The target is the IDEAL domain-containing protein.

Target sequence: MKDYAIYKNNLYRLNVSNNKLKLISNSNESIKYGFKELKFEQGFVSKVIYIKEVDINEVEMAYKLQYKVIYKEKEFVPWAIGKFILEINKIPLGTNDEKEARNYGFEKMEQFVFKKEVPIEEVDALIEIKEFILEFQNMDEKVARIEQKDIRSYLKNLLE

Starting binder: RRGREVVALYVSPRGRVLRLVREDPPRYYLYLDDRIVKDLPDDMPFDDALDAFYDYILRNLGR

Folding the sequences together gives this model.
């Protein structure tokens, strides 16, 4: 589950640790806003990220993203939503309900864990839920429905 | 040594090397120039360990 923040009118990934807020960016344009470049190796890959520690009073908004998937007119929880879906063309759904798994053709992975990878074209909609966090936690969550025809475009623009 | 994997590595401007290391049983450590400078909780997932790696750099190695 990913956290996000709006800082100086831009959206960033957010890490919250030990009452500290870190903004993370993949764009070198972030240097203009005081982000520090970190070059490091992860596995066998060189990575560059841009990080800035900020105070909560500098953050305009903060939320975490959650998703639901409408498949065959029923709501399911996806295992993950991300750009990887554009490569495999399938959305991974999960359930812990054995009757639901049987009725919708899910594969049993282990006791009370069922999975089905569904073609994007069979998904009715993606439901995006923004749950506001930190000093914004008293705001009502924001729900957006992304219709099937817009799912691929939504994923292409997703900040990861 | 077997059961040891360096999963992230940073070289500071002054040439010091910070490594995020996973050892058996699976547990993460931060090594600076081959010395442990932090052992991380036993059940810490990789994403949290990676955040601790970033935090150490920003606080101790960034300038």
């Amino acid at each position: 589950m990913k956290d996000y923040a709006i800082y100086k009118n831009n959206l960033y990934r957010l890490n919250v640790s030990n009452n500290k807020l870190k903004l993370i960016s993949n764009s070198n344009e972030s240097i203009k806003y005081g982000f520090k470049e970190l070059k490091f190796e992860q596995g066998f890959v060189s990575k560059v990220i841009y990080i800035k520690e900020v105070d909560i009073n500098e953050v305009e908004m903060a939320y975490k993203l959650q998703y639901k998937v409408i498949y065959k007119e029923k709501e399911f929880v996806p295992w993950a939503i991300g750009k990887f879906i554009l490569e495999i063309n399938k959305i991974p759904l999960g359930t812990n309900d054995e009757k639901e798994a049987r009725n919708y053709g899910f594969e049993k992975m282990e006791q009370f864990v069922f999975k089905k990878e569904v073609p994007i074209e069979e998904v009715d909609a993606l439901i995006e839920i923004k749950e506001f966090i930190l000093e914004f936690q008293n705001m009502d969550e924001k729900v957006a429905r992304i219709e099937q025809k817009d799912i691929r475009s939504y994923l292409k623009n997703l900040l990861e | 040594r077997r059961g040891r994997e360096v999963v992230a590595l940073y070289v500071s401007p002054r040439g010091r090397v910070l490594r995020l290391v996973r050892e058996d049983p699976p547990r993460y450590y931060l090594y600076l120039d081959d010395r442990i400078v932090k052992d991380l909780p036993d059940d810490m997932p990789f994403d949290d360990a990676l955040d601790a790696f970033y935090d150490y750099i920003l606080r101790n190695l960034g300038r």

All structures and outcomes described here are computed predictions, and none has been measured in an experiment.

## Step 1: binder positions 42 and 59

With isoleucine in place of Asp42 and lysine in place of Arg59, the binder is predicted to bind the target far more tightly than the starting design. Loop residue Asp42 has no steady partner, whereas Ile42 rests against target Glu110. In the helix, Arg59 pairs with target Glu53 but also presses on the like-charged Lys20; Lys59 meets target Ser17 instead.

The whole binder shifts. Its Asp43 gains a salt bridge to target Lys115, and its Pro45 reaches target Ala80 and Phe84, while its Tyr54 and Asp55 leave target Ile51 and Lys22, respectively. Better loop packing and less repulsion may both help, so neither mutation can take the credit alone. Both carry forward, making this variant the incumbent, the best design so far.

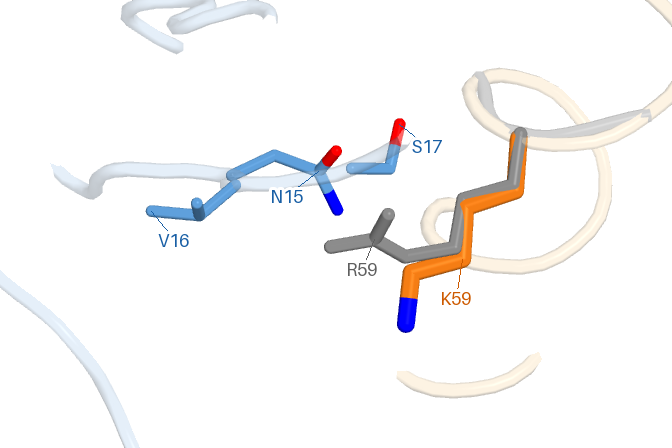
Lysine (orange) in place of Arg59 (gray) near target Asn15, Val16 and Ser17 (blue), with the old binder laid onto the new pose. Each close-up shows one of several predicted models, with close polar atoms joined by dashes; the text follows the consensus of the predictions, so the two can differ.

## Step 2: binder position 58

The variant with serine in place of Leu58 forms a far weaker predicted complex than the incumbent. From the helix, Leu58 nestles among target Asn15, Lys22, Ile24 and Ile51. The variant cannot be placed reliably, so its contacts are unknown, but serine is probably too small and polar to fill this partly hydrophobic site. Leu58 stays.

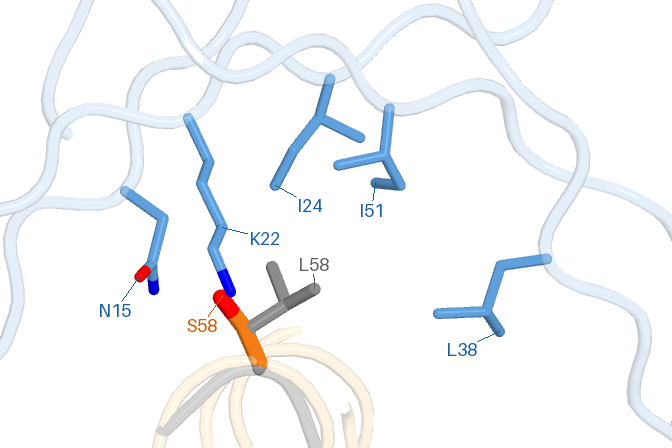
Serine in place of Leu58, laid onto the earlier pose, with target Asn15, Lys22, Ile24, Leu38 and Ile51.

## Step 3: binder position 9

The binder bearing arginine in place of Leu9 is expected to stick to the target far better than the incumbent. Either residue, on the binder's first strand, makes a backbone-to-backbone hydrogen bond with target Glu41. Arginine adds a salt bridge to that same glutamate, which likely reinforces the strand pairing. Arg9 joins the incumbent.

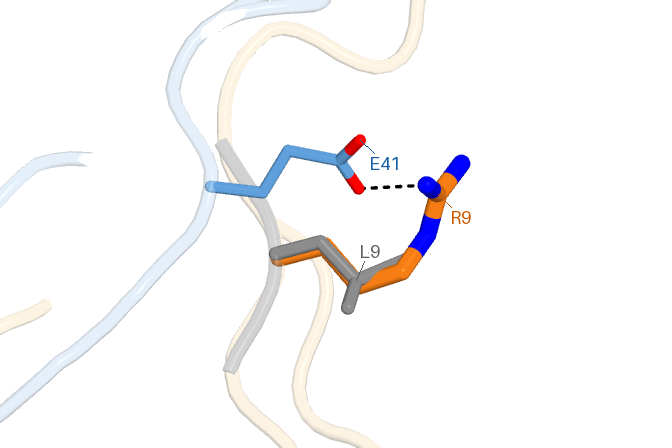
Arginine in place of Leu9, beside target Glu41.

## Step 4: binder position 54

Phenylalanine in place of Tyr54 is expected to strengthen the complex with the target. Both rings extend from the helix onto target Phe40 and Ile49, so the contacts do not explain the gain. One possibility is that these nonpolar neighbors prefer a ring without a hydroxyl, which is costly to pull out of water. Phe54 is carried forward.

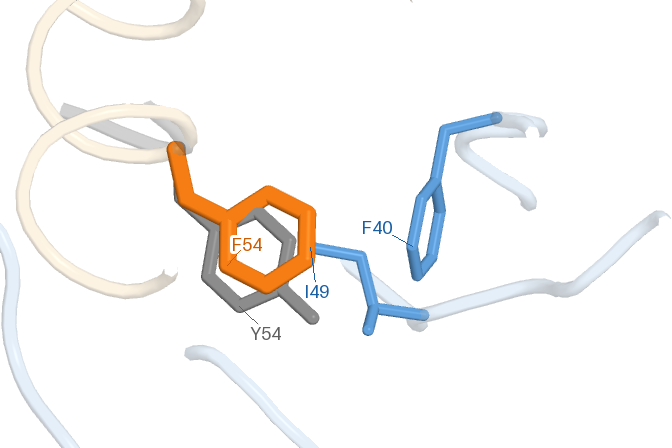
Phenylalanine in place of Tyr54, with target Phe40 and Ile49.

## Step 5: binder position 54

After alanine goes in place of Phe54, predicted binding is reduced. The phenyl ring lies against target Phe40 and Ile49, but alanine's methyl group only grazes Ile49. The loss probably comes from leaving this hydrophobic patch uncovered, and the incumbent keeps Phe54.

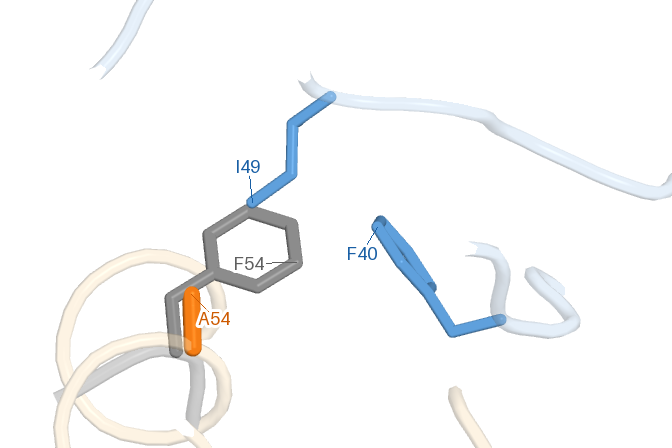
Alanine in place of Phe54, with target Phe40 and Ile49.

## Step 6: binder position 43

With glutamine in place of Asp43, the binder is predicted to bind far less tightly. In the loop, Asp43 hydrogen-bonds through its backbone to target Trp79, leans on Met109 and forms a salt bridge with Lys115. Glutamine still touches target Met109 and hydrogen-bonds to Lys115, but the charge pairing and the Trp79 bond are gone. A salt bridge from binder Arg27 to target Glu110 also disappears. A neutral amide seems a poor substitute for the carboxylate, so Asp43 remains.

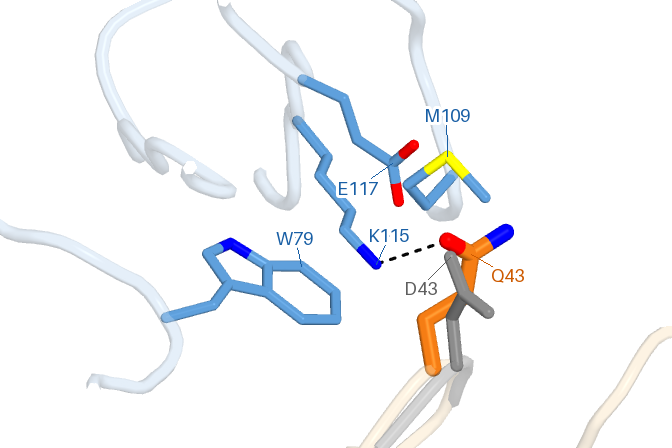
Glutamine in place of Asp43, with target Trp79, Met109, Lys115 and Glu117.

## Step 7: binder positions 42 and 53

The variant with asparagine in place of both Ile42 and Phe53 gives a far looser modelled complex than the incumbent. Ile42 sits against target Trp79, Met109 and Glu110, while helix residue Phe53 meets target Phe40. No trustworthy arrangement emerges for the variant. Polar amides plausibly disrupt both hydrophobic contacts, though this step cannot divide the blame. Neither mutation is kept.

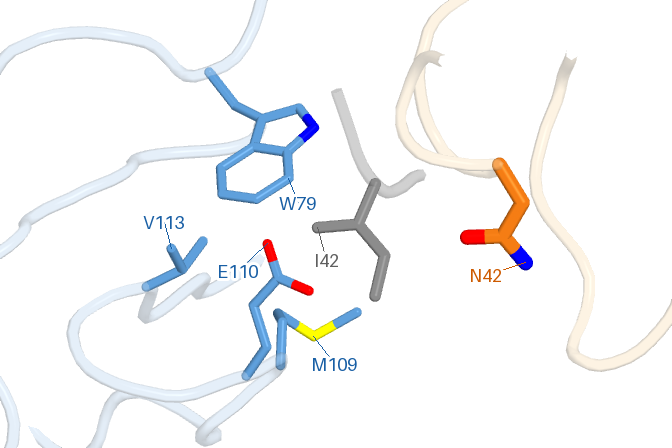
Asparagine in place of Ile42, laid onto the earlier pose, with target Trp79, Met109, Glu110 and Val113.

## Step 8: binder positions 42 and 50

The binder bearing leucine in place of Ile42 and methionine in place of Leu50 is predicted to stick about as well as the incumbent. Leu42 retains target Met109 and Glu110 but not Trp79. In the helix, Leu50 only skims target Phe40 and Gln42, whereas Met50 settles against Phe40. Binder Arg27 and Asp43 lose target Glu110 and Met109, respectively. These changes may cancel, or each may matter little. The incumbent stands.

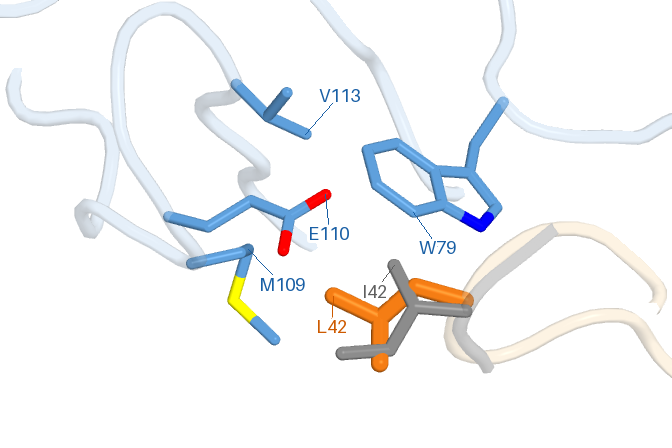
Leucine in place of Ile42, with target Trp79, Met109, Glu110 and Val113.

## Step 9: binder position 54

Leucine in place of Phe54 is expected to leave the strength of the complex about unchanged. It reaches target Phe40 and Ile49, just as the ring does. Taken with the alanine and tyrosine results, this suggests that the patch rewards nonpolar bulk, aromatic or otherwise. With no clear gain, Phe54 stays.

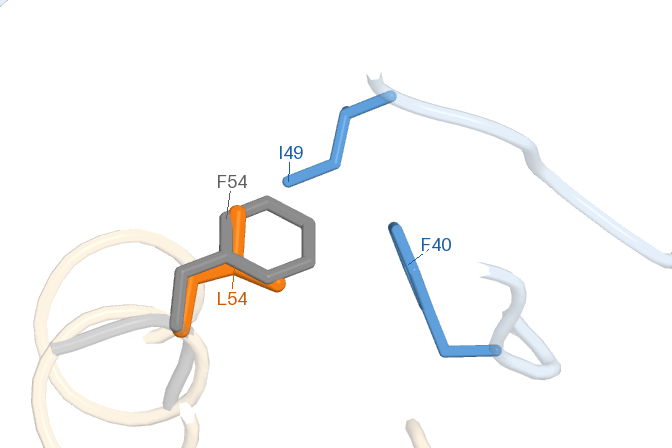
Leucine in place of Phe54, with target Phe40 and Ile49.

## Step 10: binder position 42

After leucine alone goes in place of Ile42, computed binding is essentially unchanged. The side chain again gives up target Trp79 while holding Met109 and Glu110. The loop apparently tolerates different branching when size and hydrophobicity are preserved. This also implies that Met50 adds little in step 8. Ile42 is retained.

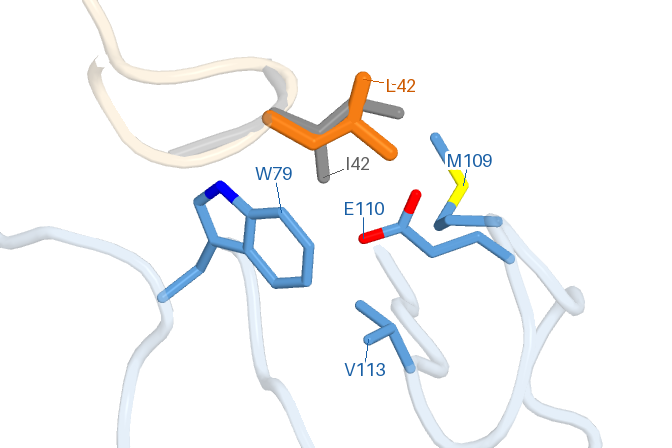
Leucine in place of Ile42 as a single mutation, with target Trp79, Met109, Glu110 and Val113.

## Step 11: binder position 46

With valine in place of Phe46, the modelled binder holds the target less tightly. Phe46, in the helix, lies against target Gln42, whereas valine touches target Phe44. Binder Glu5, Ala8 and Phe54 also pick up contacts with target Phe44, Phe40 and Lys47, respectively. New contacts need not mean a better interface: these apparently fail to replace the broad ring on target Gln42. The mutation is dropped.

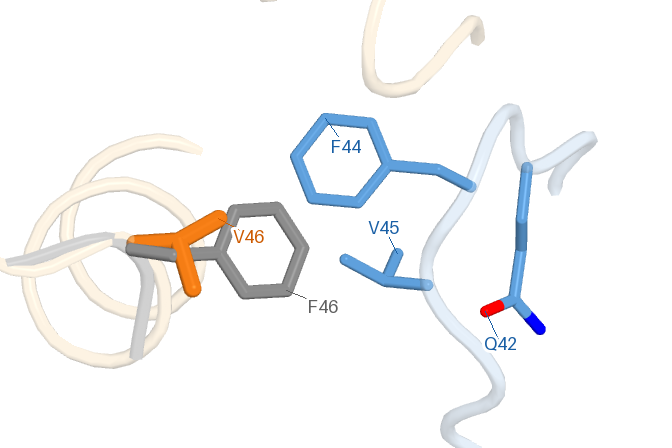
Valine in place of Phe46, with target Gln42, Phe44 and Val45.

## Step 12: binder position 42

The variant with asparagine in place of Ile42 makes a far weaker predicted complex than the incumbent. Where isoleucine engages target Trp79, Met109 and Glu110, asparagine finds no lasting contact. Binder Asp43 also loses target Trp79 and Met109, and binder Arg27 loses its salt bridge. Asparagine is close to leucine in size, so polarity is the likely problem. This mutation suffices for a large loss, leaving the role of Phe53 in step 7 unresolved. Ile42 stays.

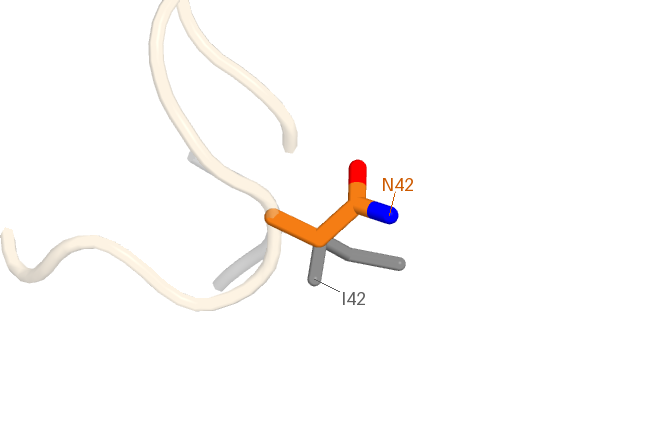
Asparagine in place of Ile42, with the old binder laid onto the new pose and no target residue near enough to draw.

## Step 13: binder position 42

The binder bearing proline in place of Ile42 is expected to stick far worse than the incumbent. Proline keeps none of isoleucine's steady contacts, and binder Arg27 and Asp43 suffer the same losses as with asparagine. Although nonpolar, proline has a short reach and restricts the backbone, which may keep the loop from settling on the target. The incumbent is unchanged.

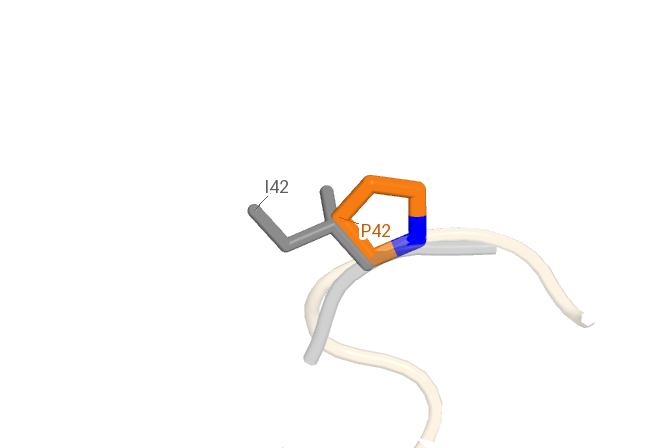
Proline in place of Ile42, with the old binder laid onto the new pose and no target residue close enough to show.

## Step 14: binder position 9

Phenylalanine in place of Arg9 is expected to weaken the complex greatly. The backbone hydrogen bond to target Glu41 survives and the ring rests on that residue, but the salt bridge is lost. Binder Arg27 and Ile42 also part from target Glu110 and Met109, respectively. Both leucine and phenylalanine fall well short of arginine here, which points to charge as the useful property. Arg9 remains.

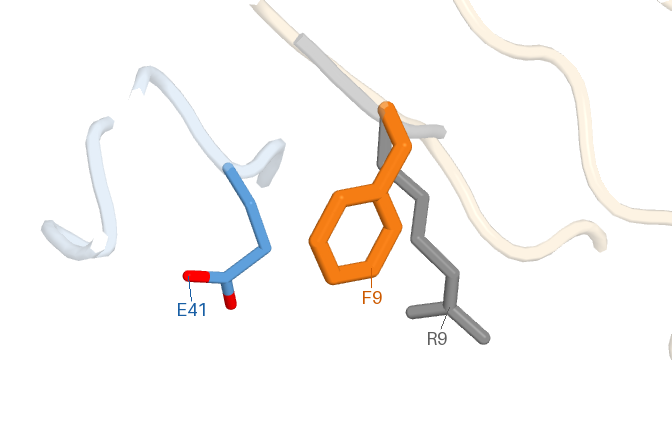
Phenylalanine in place of Arg9, beside target Glu41.

## Step 15: binder position 55

After phenylalanine goes in place of Asp55, predicted binding is sharply reduced. Asp55 hydrogen-bonds from the helix to target Asn15, while the variant has no dependable bound structure to inspect. A phenyl ring cannot supply that bond and may crowd a polar part of the interface. The incumbent keeps Asp55.

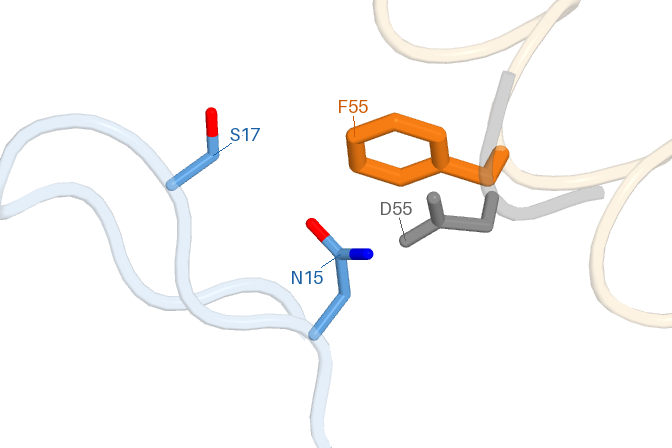
Phenylalanine in place of Asp55, laid onto the earlier pose, with target Asn15 and Ser17.

## Step 16: binder position 58

With tryptophan in place of Leu58, the binder is computed to bind far less tightly. Tryptophan touches all of leucine's partners and target Leu38 too, but lacks the backbone hydrogen bond to target Lys22. Elsewhere, binder Arg27, Ile42 and Asp43 lose target Glu110, Trp79 and Met109, respectively. The large ring may nudge the binder out of position. Since serine also fares badly, the site seems to want a medium-sized hydrophobic residue, and Leu58 stays.

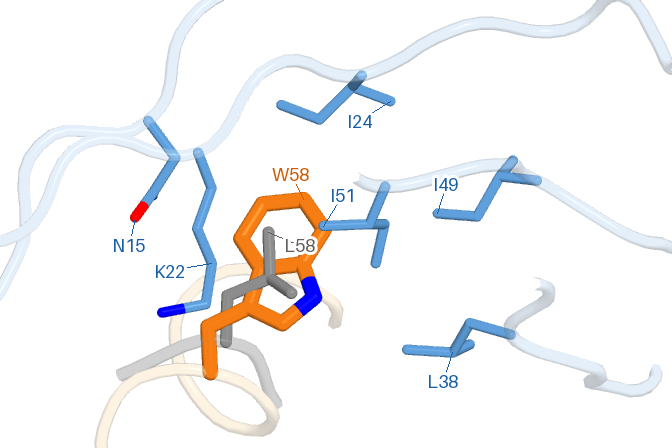
Tryptophan in place of Leu58, with target Asn15, Lys22, Ile24, Leu38, Ile49 and Ile51.

## Step 17: binder positions 43 and 57

The variant with glycine in place of Asp43 and valine in place of Ile57 forms a weaker predicted complex than the incumbent. Glycine preserves the backbone bond to target Trp79 but has no side chain for Met109 or Lys115. In the helix, either residue at position 57 merely brushes target Leu38. Binder Tyr10, Arg27 and Ile42 lose target Phe40, Glu110 and Trp79, respectively. The missing aspartate is a plausible cause, given step 6, but these mutations are not tested separately. Neither is kept.

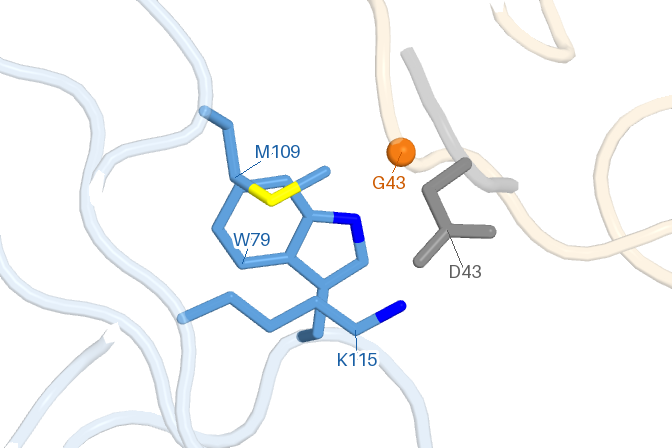
Glycine in place of Asp43, with target Trp79, Met109 and Lys115.

## The final design and what the predictions favor

The best design carries Arg9, Ile42, Phe54 and Lys59 from steps 1, 3 and 4. It is predicted to bind far better than the start, and its interface is modelled with confidence.

Final binder: RRGREVVARYVSPRGRVLRLVREDPPRYYLYLDDRIVKDLPIDMPFDDALDAFFDYILKNLGR

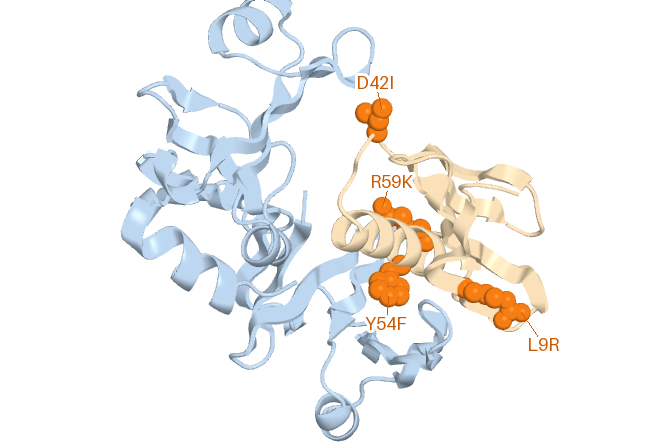
The whole final complex, with the target pale blue, the binder pale orange and side chains that differ from the start as orange spheres.

On the binder's first strand, the predictions favor backbone pairing of positions 7 and 9 with target Gly43 and Glu41, with a positive side chain at 9. In the loop, they favor isoleucine or leucine at 42 against target Met109 and Glu110, followed by aspartate at 43 facing target Lys115.

Along the binder's helix, they favor phenylalanine over valine at 46, a sizeable nonpolar residue at 54 for target Phe40 and Ile49, aspartate at 55 for target Asn15, and leucine at 58 beside target Ile24 and Ile51. Binder Phe53 and Lys59 also touch the target, though their separate contributions are unknown.

The predictions disfavor hydrophobic replacements at binder positions 9 and 55, asparagine or proline at 42, loss of the charge at 43, a very small side chain at 54, and one much smaller or larger than leucine at 58.